Q: The target is an ECF-like sigma-70 HTH domain protein from bacteria, and the binder is a 63-residue minibinder.
Target sequence: MGEELTRLLQDWRGGDVAARDRLFGEVYETLRAMAAARLGARSSNRTLQATSLVHEALIRLIGSEVDWQDRAHFYALASLKMRSVLVDEARAQAASKRGANPVLLTLSHADLQGGQTVGFDVLALHDALDRLAARDPRSARAVEMAYFGGMEQREIACVLDVSIPTVERDLRFARAWLSQQLS
Starting binder sequence: SEELEEAVIAAIAVIGVLARRLERAIKEGDPEEAAEVAENLEIYLKVLKRLLKRVEEEEEREQ

In silico complex, binder last:
């Protein structure tokens, strides 16, 4: 199961458009099966709430009717939650196994292009971002949205209510600072 | 739980963002960006799968 998703991602990266459709088809079918099972069970409000959340998330994944600026604000909230989720995952893996590999995020920005495109340890990045936020909260938020939310500069600029060049400068400063902290 | 449901929604949202970036990187012929986005997307898909299993387990206990 996890290996099938990894293979589909590799095929999609290699230009196989059909692999994209298969990958999102599998995600979609899983969510539909979960929603259908919950709708068929006449159970507590909590089960109905879970089904509604899965359906709402499915609409957001597939739908494009919501304005991109409203989506950007939603993604900013999601980036904050995902930072917490990934940190919890990384801590759980470290506690449960000796020699478990750390959870790594690969940075898609130019600061690590070339032979330095290795993943950053999520726990180290989390700690460094806390220190950055103490001195430059806007730059820390920009990095959080970029690295944990995968958001683009236009979307980050919309959320922070600043210009795109301002986001570029904030990210450039934050990347230099993080490079010093994480080396 | 409500925290678990929020995590599922957040994972799906970030997966959606990364998927659009991957599609663009492929169309524009940027294989370095595509590779980097795909590696992160793999992490989030694995996280989503674990979160969905936990949702199923909570539902079974709450029957």
């Amino acid at each position: 199961m996890g290996e099938e998703l990894t293979r589909l991602l590799q095929d999609w990266r290699g230009g196989d458009v059909a692999a994209r459709d298969r990958l999102f088809g599998e995600v979609y079918e899983t969510l539909r099966a979960m929603a259908a099972a919950r709708l068929g069970a006449r159970s507590s409000n909590r089960t109905l709430q879970a089904t509604s959340l899965v359906h709402e998330a499915l609409i957001r994944l597939i739908g494009s009717e919501v304005d991109w600026q409203d989506r950007a604000h939603f993604y900013a909230l999601a980036s904050l939650k995902m930072r917490s989720v990934l940190v919890d995952e990384a801590r759980a893996q470290a506690a449960s196994k000796r020699g478990a590999n750390p959870v790594l995020l690969t940075l898609s920005h130019a600061d690590l292009q070339g032979g330095q495109t290795v993943g950053f340890d999520v726990l180290a990045l989390h700690d460094a971002l806390d220190r950055l936020a103490a001195r430059d909260p806007r730059s820390a938020r920009a990095v959080e949205m970029a690295y944990f939310g995968g958001m683009e500069q236009r979307e980050i600029a919309c959320v922070l209510d600043v210009s795109i060049p301002t986001v570029e400068r904030d990210l450039r400063f934050a990347r230099a600072w993080l490079s010093q902290q994480l080396s | 739980s409500e925290e678990l449901e929020e995590a599922v929604i957040a994972a799906i949202a970030v997966i959606g963002v990364l998927a659009r970036r991957l599609e663009r990187a492929i169309k524009e012929g940027d294989p370095e960006e595509a590779a980097e986005v795909a590696e992160n997307l793999e992490i989030y898909l694995k996280v989503l799968k674990r979160l969905l299993k936990r949702v199923e387990e909570e539902e079974e206990r709450e029957q």
How does this binder sit before anything is changed?

A: It lays two helices against the target. Along helix 1, I9, I12, A13, V14 and V17 face a mostly nonpolar surface that includes the target's L53, A57, L61, F74, Y75 and M82, while L22 and I26 rest on the target's W12. Charged residues work around them: E6 pairs with the target's K81, E23 with its R20 and R24 with its E152. On helix 2, N40 and Y44 hydrogen-bond to the target's backbone at T106 and F148, and R50 pairs with the target's E89. All of this is modelled: each effect reported here rests on an interface score from a structure prediction model, not on a measurement, so whether any of these designs binds is unknown.

Q: Take the mutant I9V/L22A first. What do those two side chains do, and what happens when they shrink?

A: I9 sits against the target's L53 and F74, and L22 against its W12. The mutant scores below the starting design, which stays the current lead. V9 only grazes the target's L61, A22 has no steady contact, and the pose shifts, with I26 losing W12 and L52 losing M34. Probably the smaller side chains leave too little nonpolar surface to hold the helix in place.

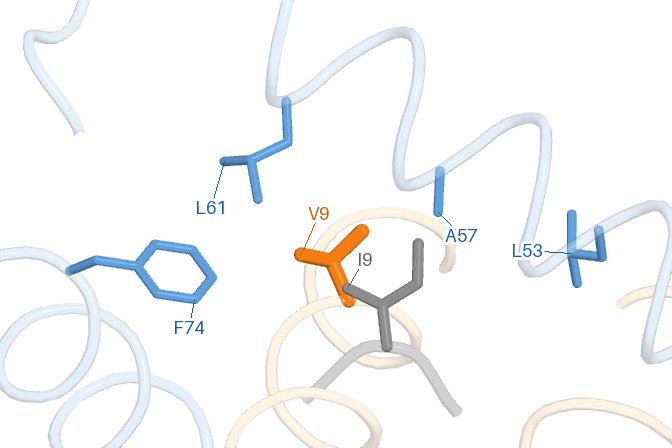
Close-up of I9V near the target's L53, A57, L61 and F74, with the old side chain gray, the new one orange and the target's residues blue. Only one of the repeated predictions is pictured each time, with dashes for its possible hydrogen bonds; a bond that most other predictions lack is treated as absent in the text.

Q: What about R20Y/L22A?

A: The binder's R20 lies near the target's R71, a pairing of like charges, and L22 again covers W12. Predicted affinity decreases, and the lead is unchanged. Y20 finds no steady contact and A22 hardly reaches W12, although R21 now rests on the target's G150. Losing the like charge evidently doesn't make up for the rest; the smaller residue at 22 may be part of the cost, but the two changes aren't separated.

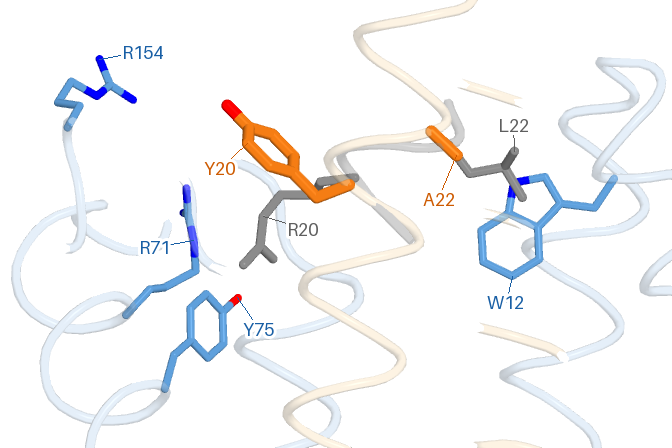
Close-up of R20Y and L22A near the target's W12, R71, Y75 and R154.

Q: Next is E2K/E23K/Y44F. Which of those positions touch the target?

A: E2 has no steady contact. E23 forms a salt bridge with the target's R20, and Y44 lies on M82 and L86 while hydrogen-bonding to the backbone of F148. The mutant is predicted to impair binding, so the starting design remains the lead. K23 now sits against the target's F24, and F44 adds L105 and F148 to its nonpolar contacts but gives up the hydrogen bond. A likely reason is that lysine can't pair with an arginine and phenylalanine has no hydroxyl, though the loss can't be divided between them.

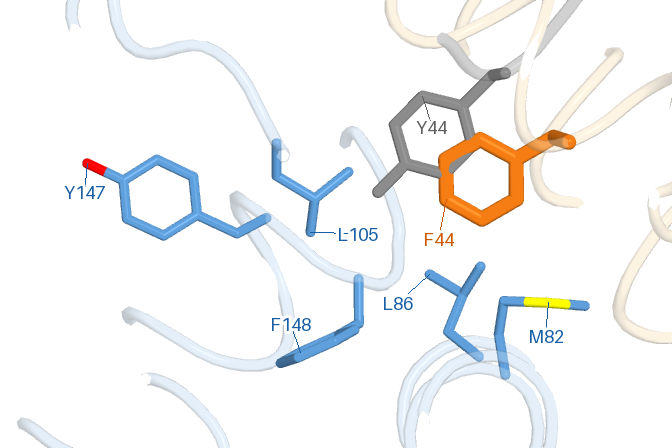
Close-up of Y44F near the target's M82, L86, L105, Y147 and F148.

Q: Then A7S/G16E, again on the starting design?

A: Both old residues make only faint contacts, A7 with the target's K81, M82 and V85, and G16 with its L61. This time predicted affinity increases, and the mutant becomes the current lead. S7 changes little, but E16 lies against L61 and hydrogen-bonds to the target's Y75. Elsewhere E5 gains a salt bridge with R38, and E23 and L41 reach W12. Glycine has no side chain to offer, so E16 is the more visible gain, but the pair was only tried together.

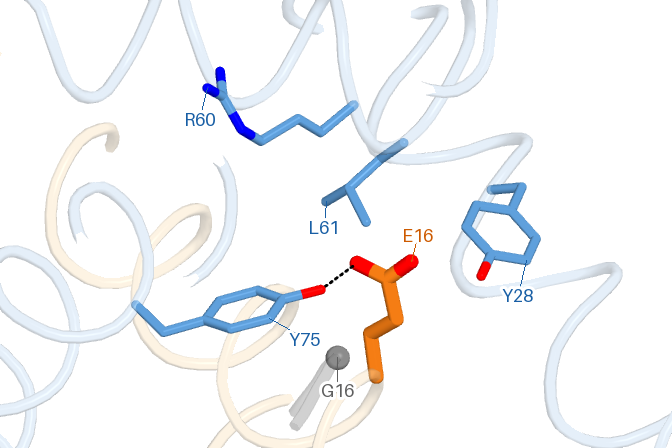
Close-up of G16E near the target's Y28, R60, L61 and Y75.

Q: With that lead, what does E5I/I9Y do?

A: E5 now pairs with the target's R38, and I9 fits against L53, V54 and A57. The mutant scores far below the current lead and is dropped. I5 still touches R38 but can't pair with its charge, while Y9 lies against V54, H55 and L58. A13 loses Y75, I26 loses R13 and L41 loses W12. The lost charge pair and the bulkier ring at 9 are both plausible causes.

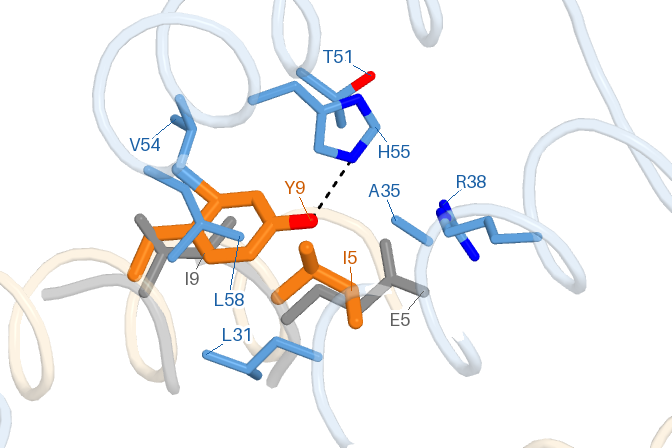
Close-up of E5I and I9Y near the target's L31, A35, R38, T51, V54, H55 and L58.

Q: And A10S/E36A, one change on each helix?

A: A10 rests on the target's A78 and K81, and E36 on its T106 and S108. The mutant is predicted to improve binding and takes over as the current lead. S10 adds M82, and A36 keeps both of its neighbors. Around them, R21 gains a salt bridge with the target's D111, while E5 trades its R38 pairing for contact with L53, I12 swaps L31 for A57, and L41 loses W12. The new charge pair may help, but the contacts don't show which change matters.

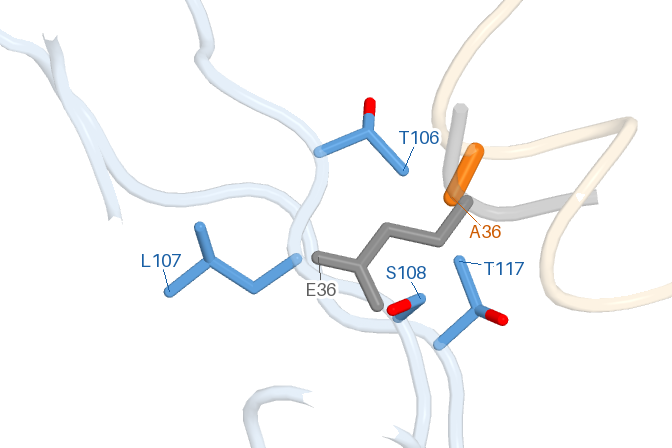
Close-up of E36A near the target's T106, L107, S108 and T117.

Q: Now A19G/R20L/E23K, three changes in one stretch of helix 1?

A: In the lead, A19 sits on the target's W12 and F24, R20 forms a salt bridge with E155 and a hydrogen bond with Y75, and E23 pairs with the target's R20. Predicted affinity drops sharply, and the lead stands. G19 and L20 have no steady contact, and K23 rests on F24 and Y28. On helix 2, L45 loses L5 and E59 loses R46. The likeliest reading is that two charge pairs vanish at once, with no way to tell how much each change costs.

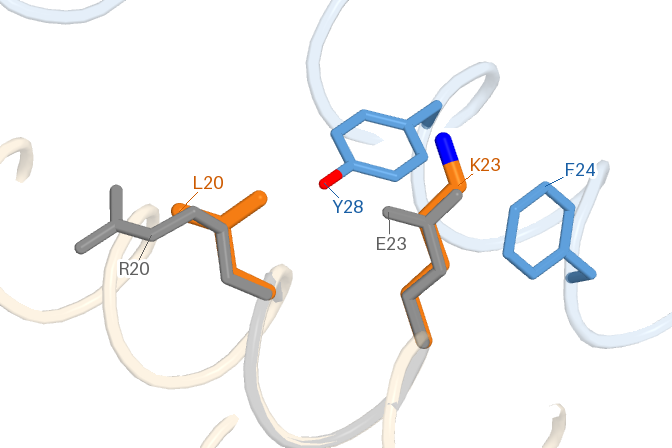
Close-up of R20L and E23K near the target's F24 and Y28, with the old binder laid onto the new pose.

Q: Y44F comes back in E5Q/Y44F. What does it face here?

A: E5 is resting on the target's L53, and Y44 still holds M82, L86 and the backbone of F148. Binding is predicted to be much weaker, so nothing carries over. Q5 has no steady contact, and F44 again gains L105 and F148 without the hydrogen bond. The pose shifts: I9 loses L53, I12 loses A57 and V14 loses A78, while A13 and E16 pick up new neighbors. The missing hydroxyl may contribute, as before, but E5Q could matter just as much.

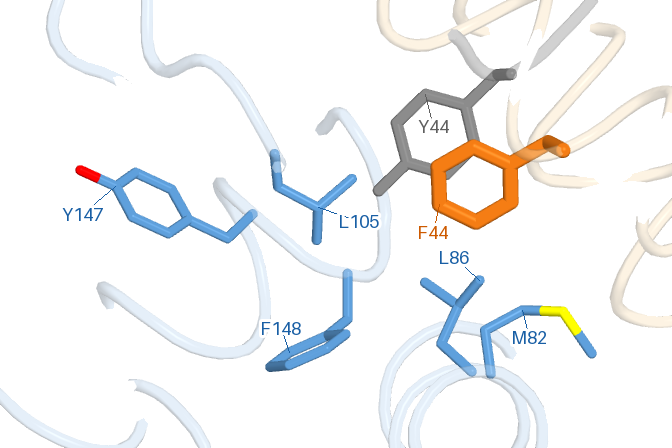
Close-up of Y44F, tried alongside E5Q, near the target's M82, L86, L105, Y147 and F148.

Q: What follows from E6I/I43V/K49E?

A: All three old side chains make light contacts in the lead: E6 with the target's K81, I43 with V103, L104 and L86, and K49 with M1. The mutant scores above the current lead and replaces it. I6 now sits firmly against K81, V43 keeps the same faint contacts, and E49 rests on G2. I9 gains A57, although I12 loses A57, I26 loses W12 and D30 loses a hydrogen bond to H109. Isoleucine can lie along the carbon chain of a lysine, which may help, but the gain belongs to the three together.

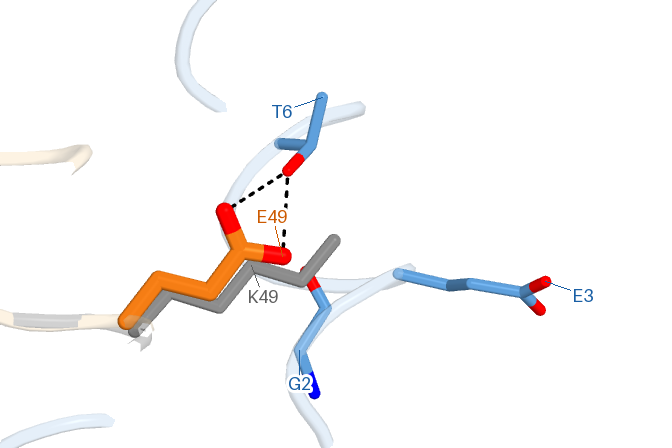
Close-up of K49E near the target's G2, E3 and T6, with the old binder laid onto the new pose.

Q: On this new lead, how does E32F/E56K fare?

A: E32 is busy at the start of helix 2, touching the target's H109 and T117 and hydrogen-bonding to T117 through both its side chain and backbone. E56 has no steady contact. The mutant scores below the lead. F32 lies on G115, Q116 and T117, K56 still touches nothing, and the pose shifts so that E16 loses L61, R21 loses D111 and L22 loses W12. Phenylalanine can't replace the glutamate's hydrogen bonds, which probably counts against it.

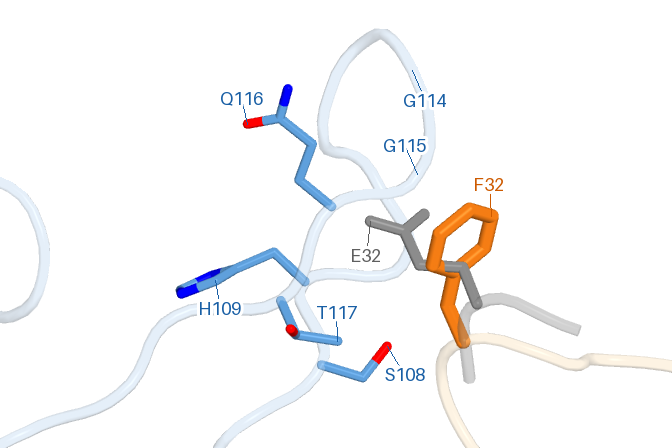
Close-up of E32F near the target's S108, H109, G114, G115, Q116 and T117.

Q: And E3Y/N40G?

A: E3 forms a salt bridge with the target's K81, and N40 sits on L105 and T106 while hydrogen-bonding to the backbone of T106. Predicted affinity falls by a wide margin, and the lead is kept. The model settles on no reliable pose, so there are no new contacts to read. Tyrosine lacks the negative charge and glycine lacks any polar side chain, so both changes remove something useful.

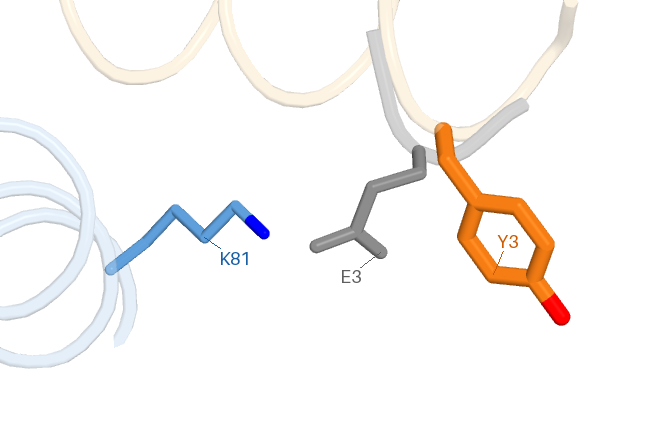
Close-up of E3Y near the target's K81, with the variant laid onto the earlier design's pose.

Q: V17I/L48I looks conservative. What do those residues touch?

A: V17 lies against the target's Y75 and G150, and L48 just grazes V27. Even so, the mutant is predicted to impair binding, and the lead holds. I17 keeps its contacts and adds M151, and R21 gains E152, but I48 loses its slight touch and E32 loses a hydrogen bond to T117. The added contacts don't explain the drop; the lost hydrogen bond is one possible clue.

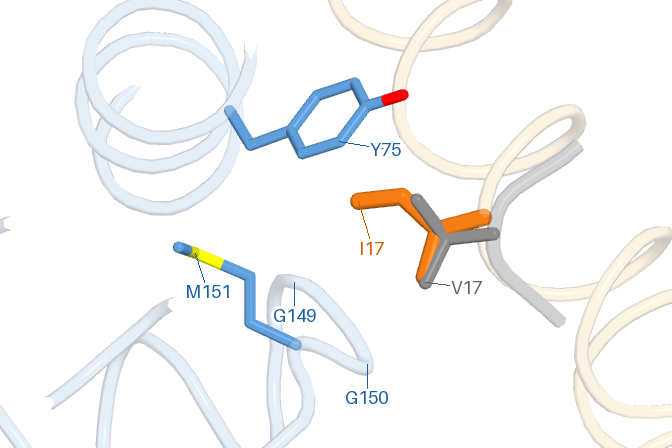
Close-up of V17I near the target's Y75, G149, G150 and M151.

Q: What about S1W/E39Q/L41V?

A: S1 has no steady contact, E39 rests on the target's T106, and L41 only skims W12. The mutant lands far below the current lead. W1 finds R46 and Q39 hydrogen-bonds to T106, but V41 touches nothing and the pose moves. I12 gains A57, while R21 loses D111, L22 loses W12 and E32 loses a hydrogen bond to T117. Those lost contacts fit the result, but which change causes them is unclear.

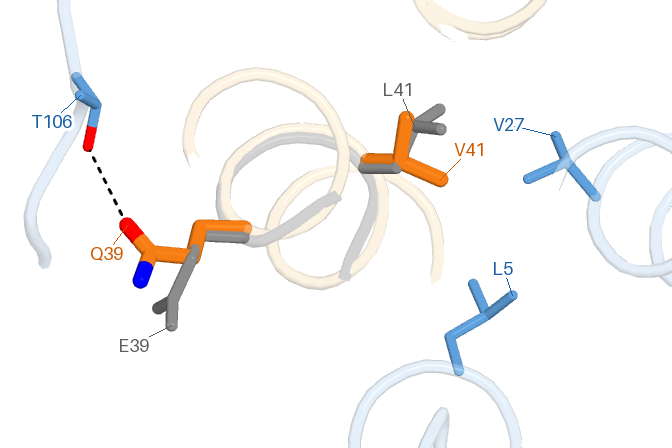
Close-up of E39Q and L41V near the target's L5, V27 and T106, with the old binder laid onto the new pose.

Q: Position 36 returns in A19V/A36D. Does a charge suit it?

A: A19 sits on the target's W12 and F24, and A36 on S108. Predicted affinity decreases, and both alanines stay in the lead. V19 keeps F24 but loses W12. D36 gains T106 and T117, with a hydrogen bond to T117, and L52 gains M34, while E39 loses T106. So extra polar contact at 36 doesn't rescue the mutant; the lost W12 contact at 19 may weigh more, though that isn't isolated.

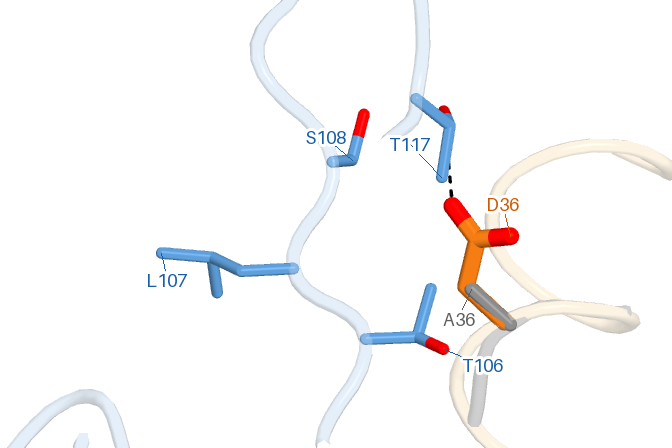
Close-up of A36D near the target's T106, L107, S108 and T117, with the old binder laid onto the new pose.

Q: E3R/R21E reverses two charges. What are they paired with?

A: E3 pairs with the target's K81, and R21 with its D111 while also hydrogen-bonding to the backbone of G150. Binding is predicted to suffer badly, and the lead is unchanged. No trustworthy pose emerges, so the new contacts are unknown. The likely reason is simple: each reversal sets like charges against each other.

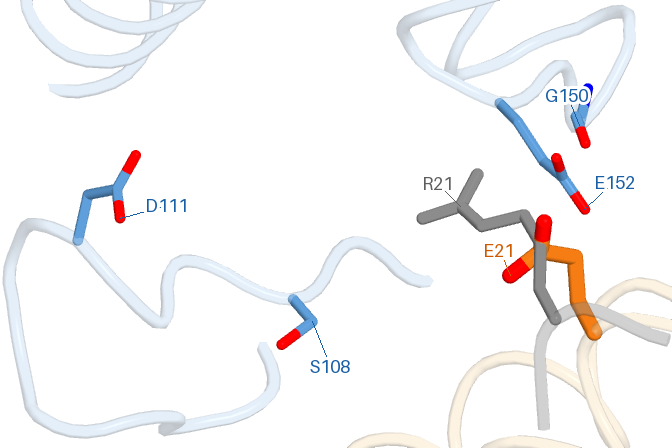
Close-up of R21E near the target's S108, D111, G150 and E152.

Q: And E3S/R50V/L52D?

A: E3 again holds K81, R50 pairs with the target's E89, and L52 rests on T30. This mutant also scores far below the lead, with no dependable pose to inspect. Two salt bridges lose their binder half, and a nonpolar contact is replaced by a charge, any of which could hurt.

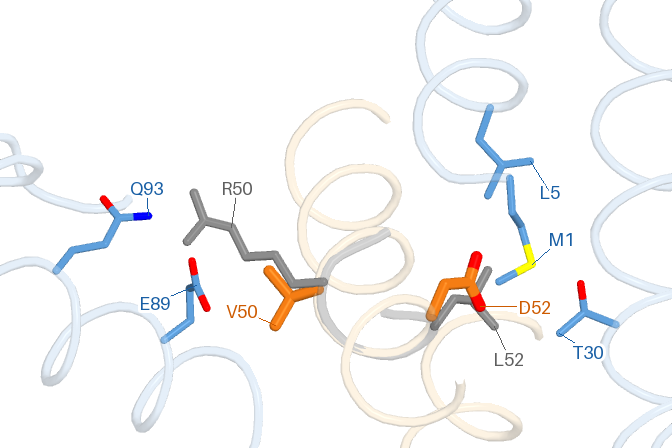
Close-up of R50V and L52D near the target's M1, L5, T30, E89 and Q93, with the variant laid onto the earlier design's pose.

Q: V8M/E32H tries another residue at 32. What changes?

A: V8 only brushes the target's M34, and E32 has its contacts with H109 and T117. The mutant is predicted to bind less well than the lead. M8 has no steady contact, and H32 turns to G115, hydrogen-bonding to its backbone. The pose shifts, costing E16 its L61 contact, R21 its D111 pairing and E39 its T106 contact, though R21 gains E152. Histidine seems unable to stand in for the glutamate at T117.

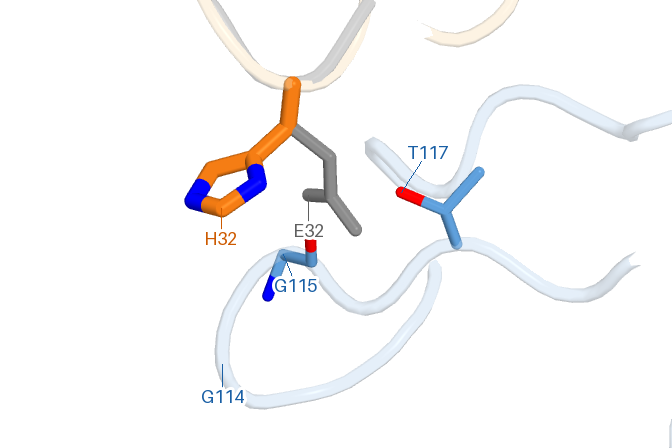
Close-up of E32H near the target's G114, G115 and T117, with the old binder laid onto the new pose.

Q: Last, E32Y/L48N?

A: E32 holds the same contacts as before, and L48 grazes V27. Predicted affinity decreases greatly, so the lead survives. Y32 rests on G115 alone, and N48 reaches M34. V47 gains E89, but the pose shifts and I9 loses A57, R21 loses D111 and L22 loses W12. As with the other replacements at 32, losing the T117 hydrogen bonds is a likely factor.

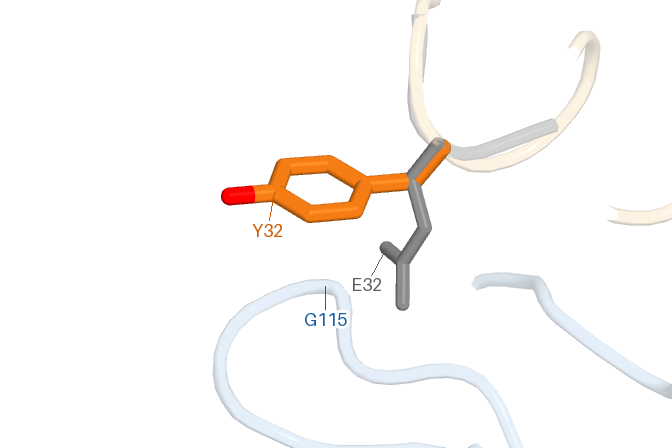
Close-up of E32Y near the target's G115, with the old binder laid onto the new pose.

Q: So which design is best overall?

A: The one carrying A7S/G16E, A10S/E36A and E6I/I43V/K49E together. It scores far above the starting design, and its interface is modelled with confidence.
Final binder sequence: SEELEISVISAIAVIEVLARRLERAIKEGDPEEAAAVAENLEVYLKVLERLLKRVEEEEEREQ

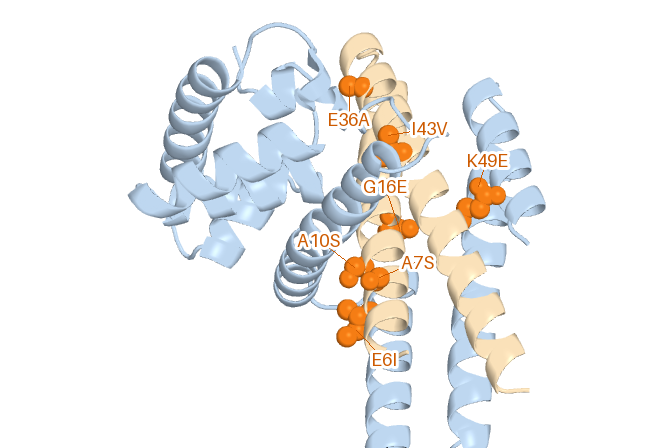
The whole final complex, with the target pale blue, the binder pale orange and the side chains that differ from the start shown as orange spheres.

Q: What, then, does this target want from a binder?

A: The predictions favor a nonpolar strip on helix 1, with charged and polar residues placed to match their partners. I9, I12, A13, V14 and V17 cover the surface around the target's A57, F74, Y75 and M82, and A19 and L22 meet W12. Medium and small side chains suit this strip: valine or tyrosine at 9, alanine at 22, and glycine or valine at 19 all appear in mutants that score lower, though always with other changes.

Charge should be complementary. Keep acids at 3, 5 and 23 for the target's K81, R38 and R20, and arginines at 20, 21, 24 and 50 for its E155, D111, E152 and E89. Every replacement tried at 3, 5, 20, 21, 23 or 50 is in a losing mutant, while 24 is untested. Position 6 can be nonpolar, since E3 takes over the pairing with K81.

On helix 2, the predictions favor glutamate at 32 for T117, asparagine at 40 for the backbone of T106 and tyrosine at 44 for the backbone of F148. Aromatic rings or histidine at 32, and phenylalanine at 44, gain some contacts yet still score lower. At 36, small alanine is in a winning pair and aspartate in a losing one. Avoid trading a matched polar contact for mere bulk, and treat each single-position lesson as tentative, because no change was tested alone.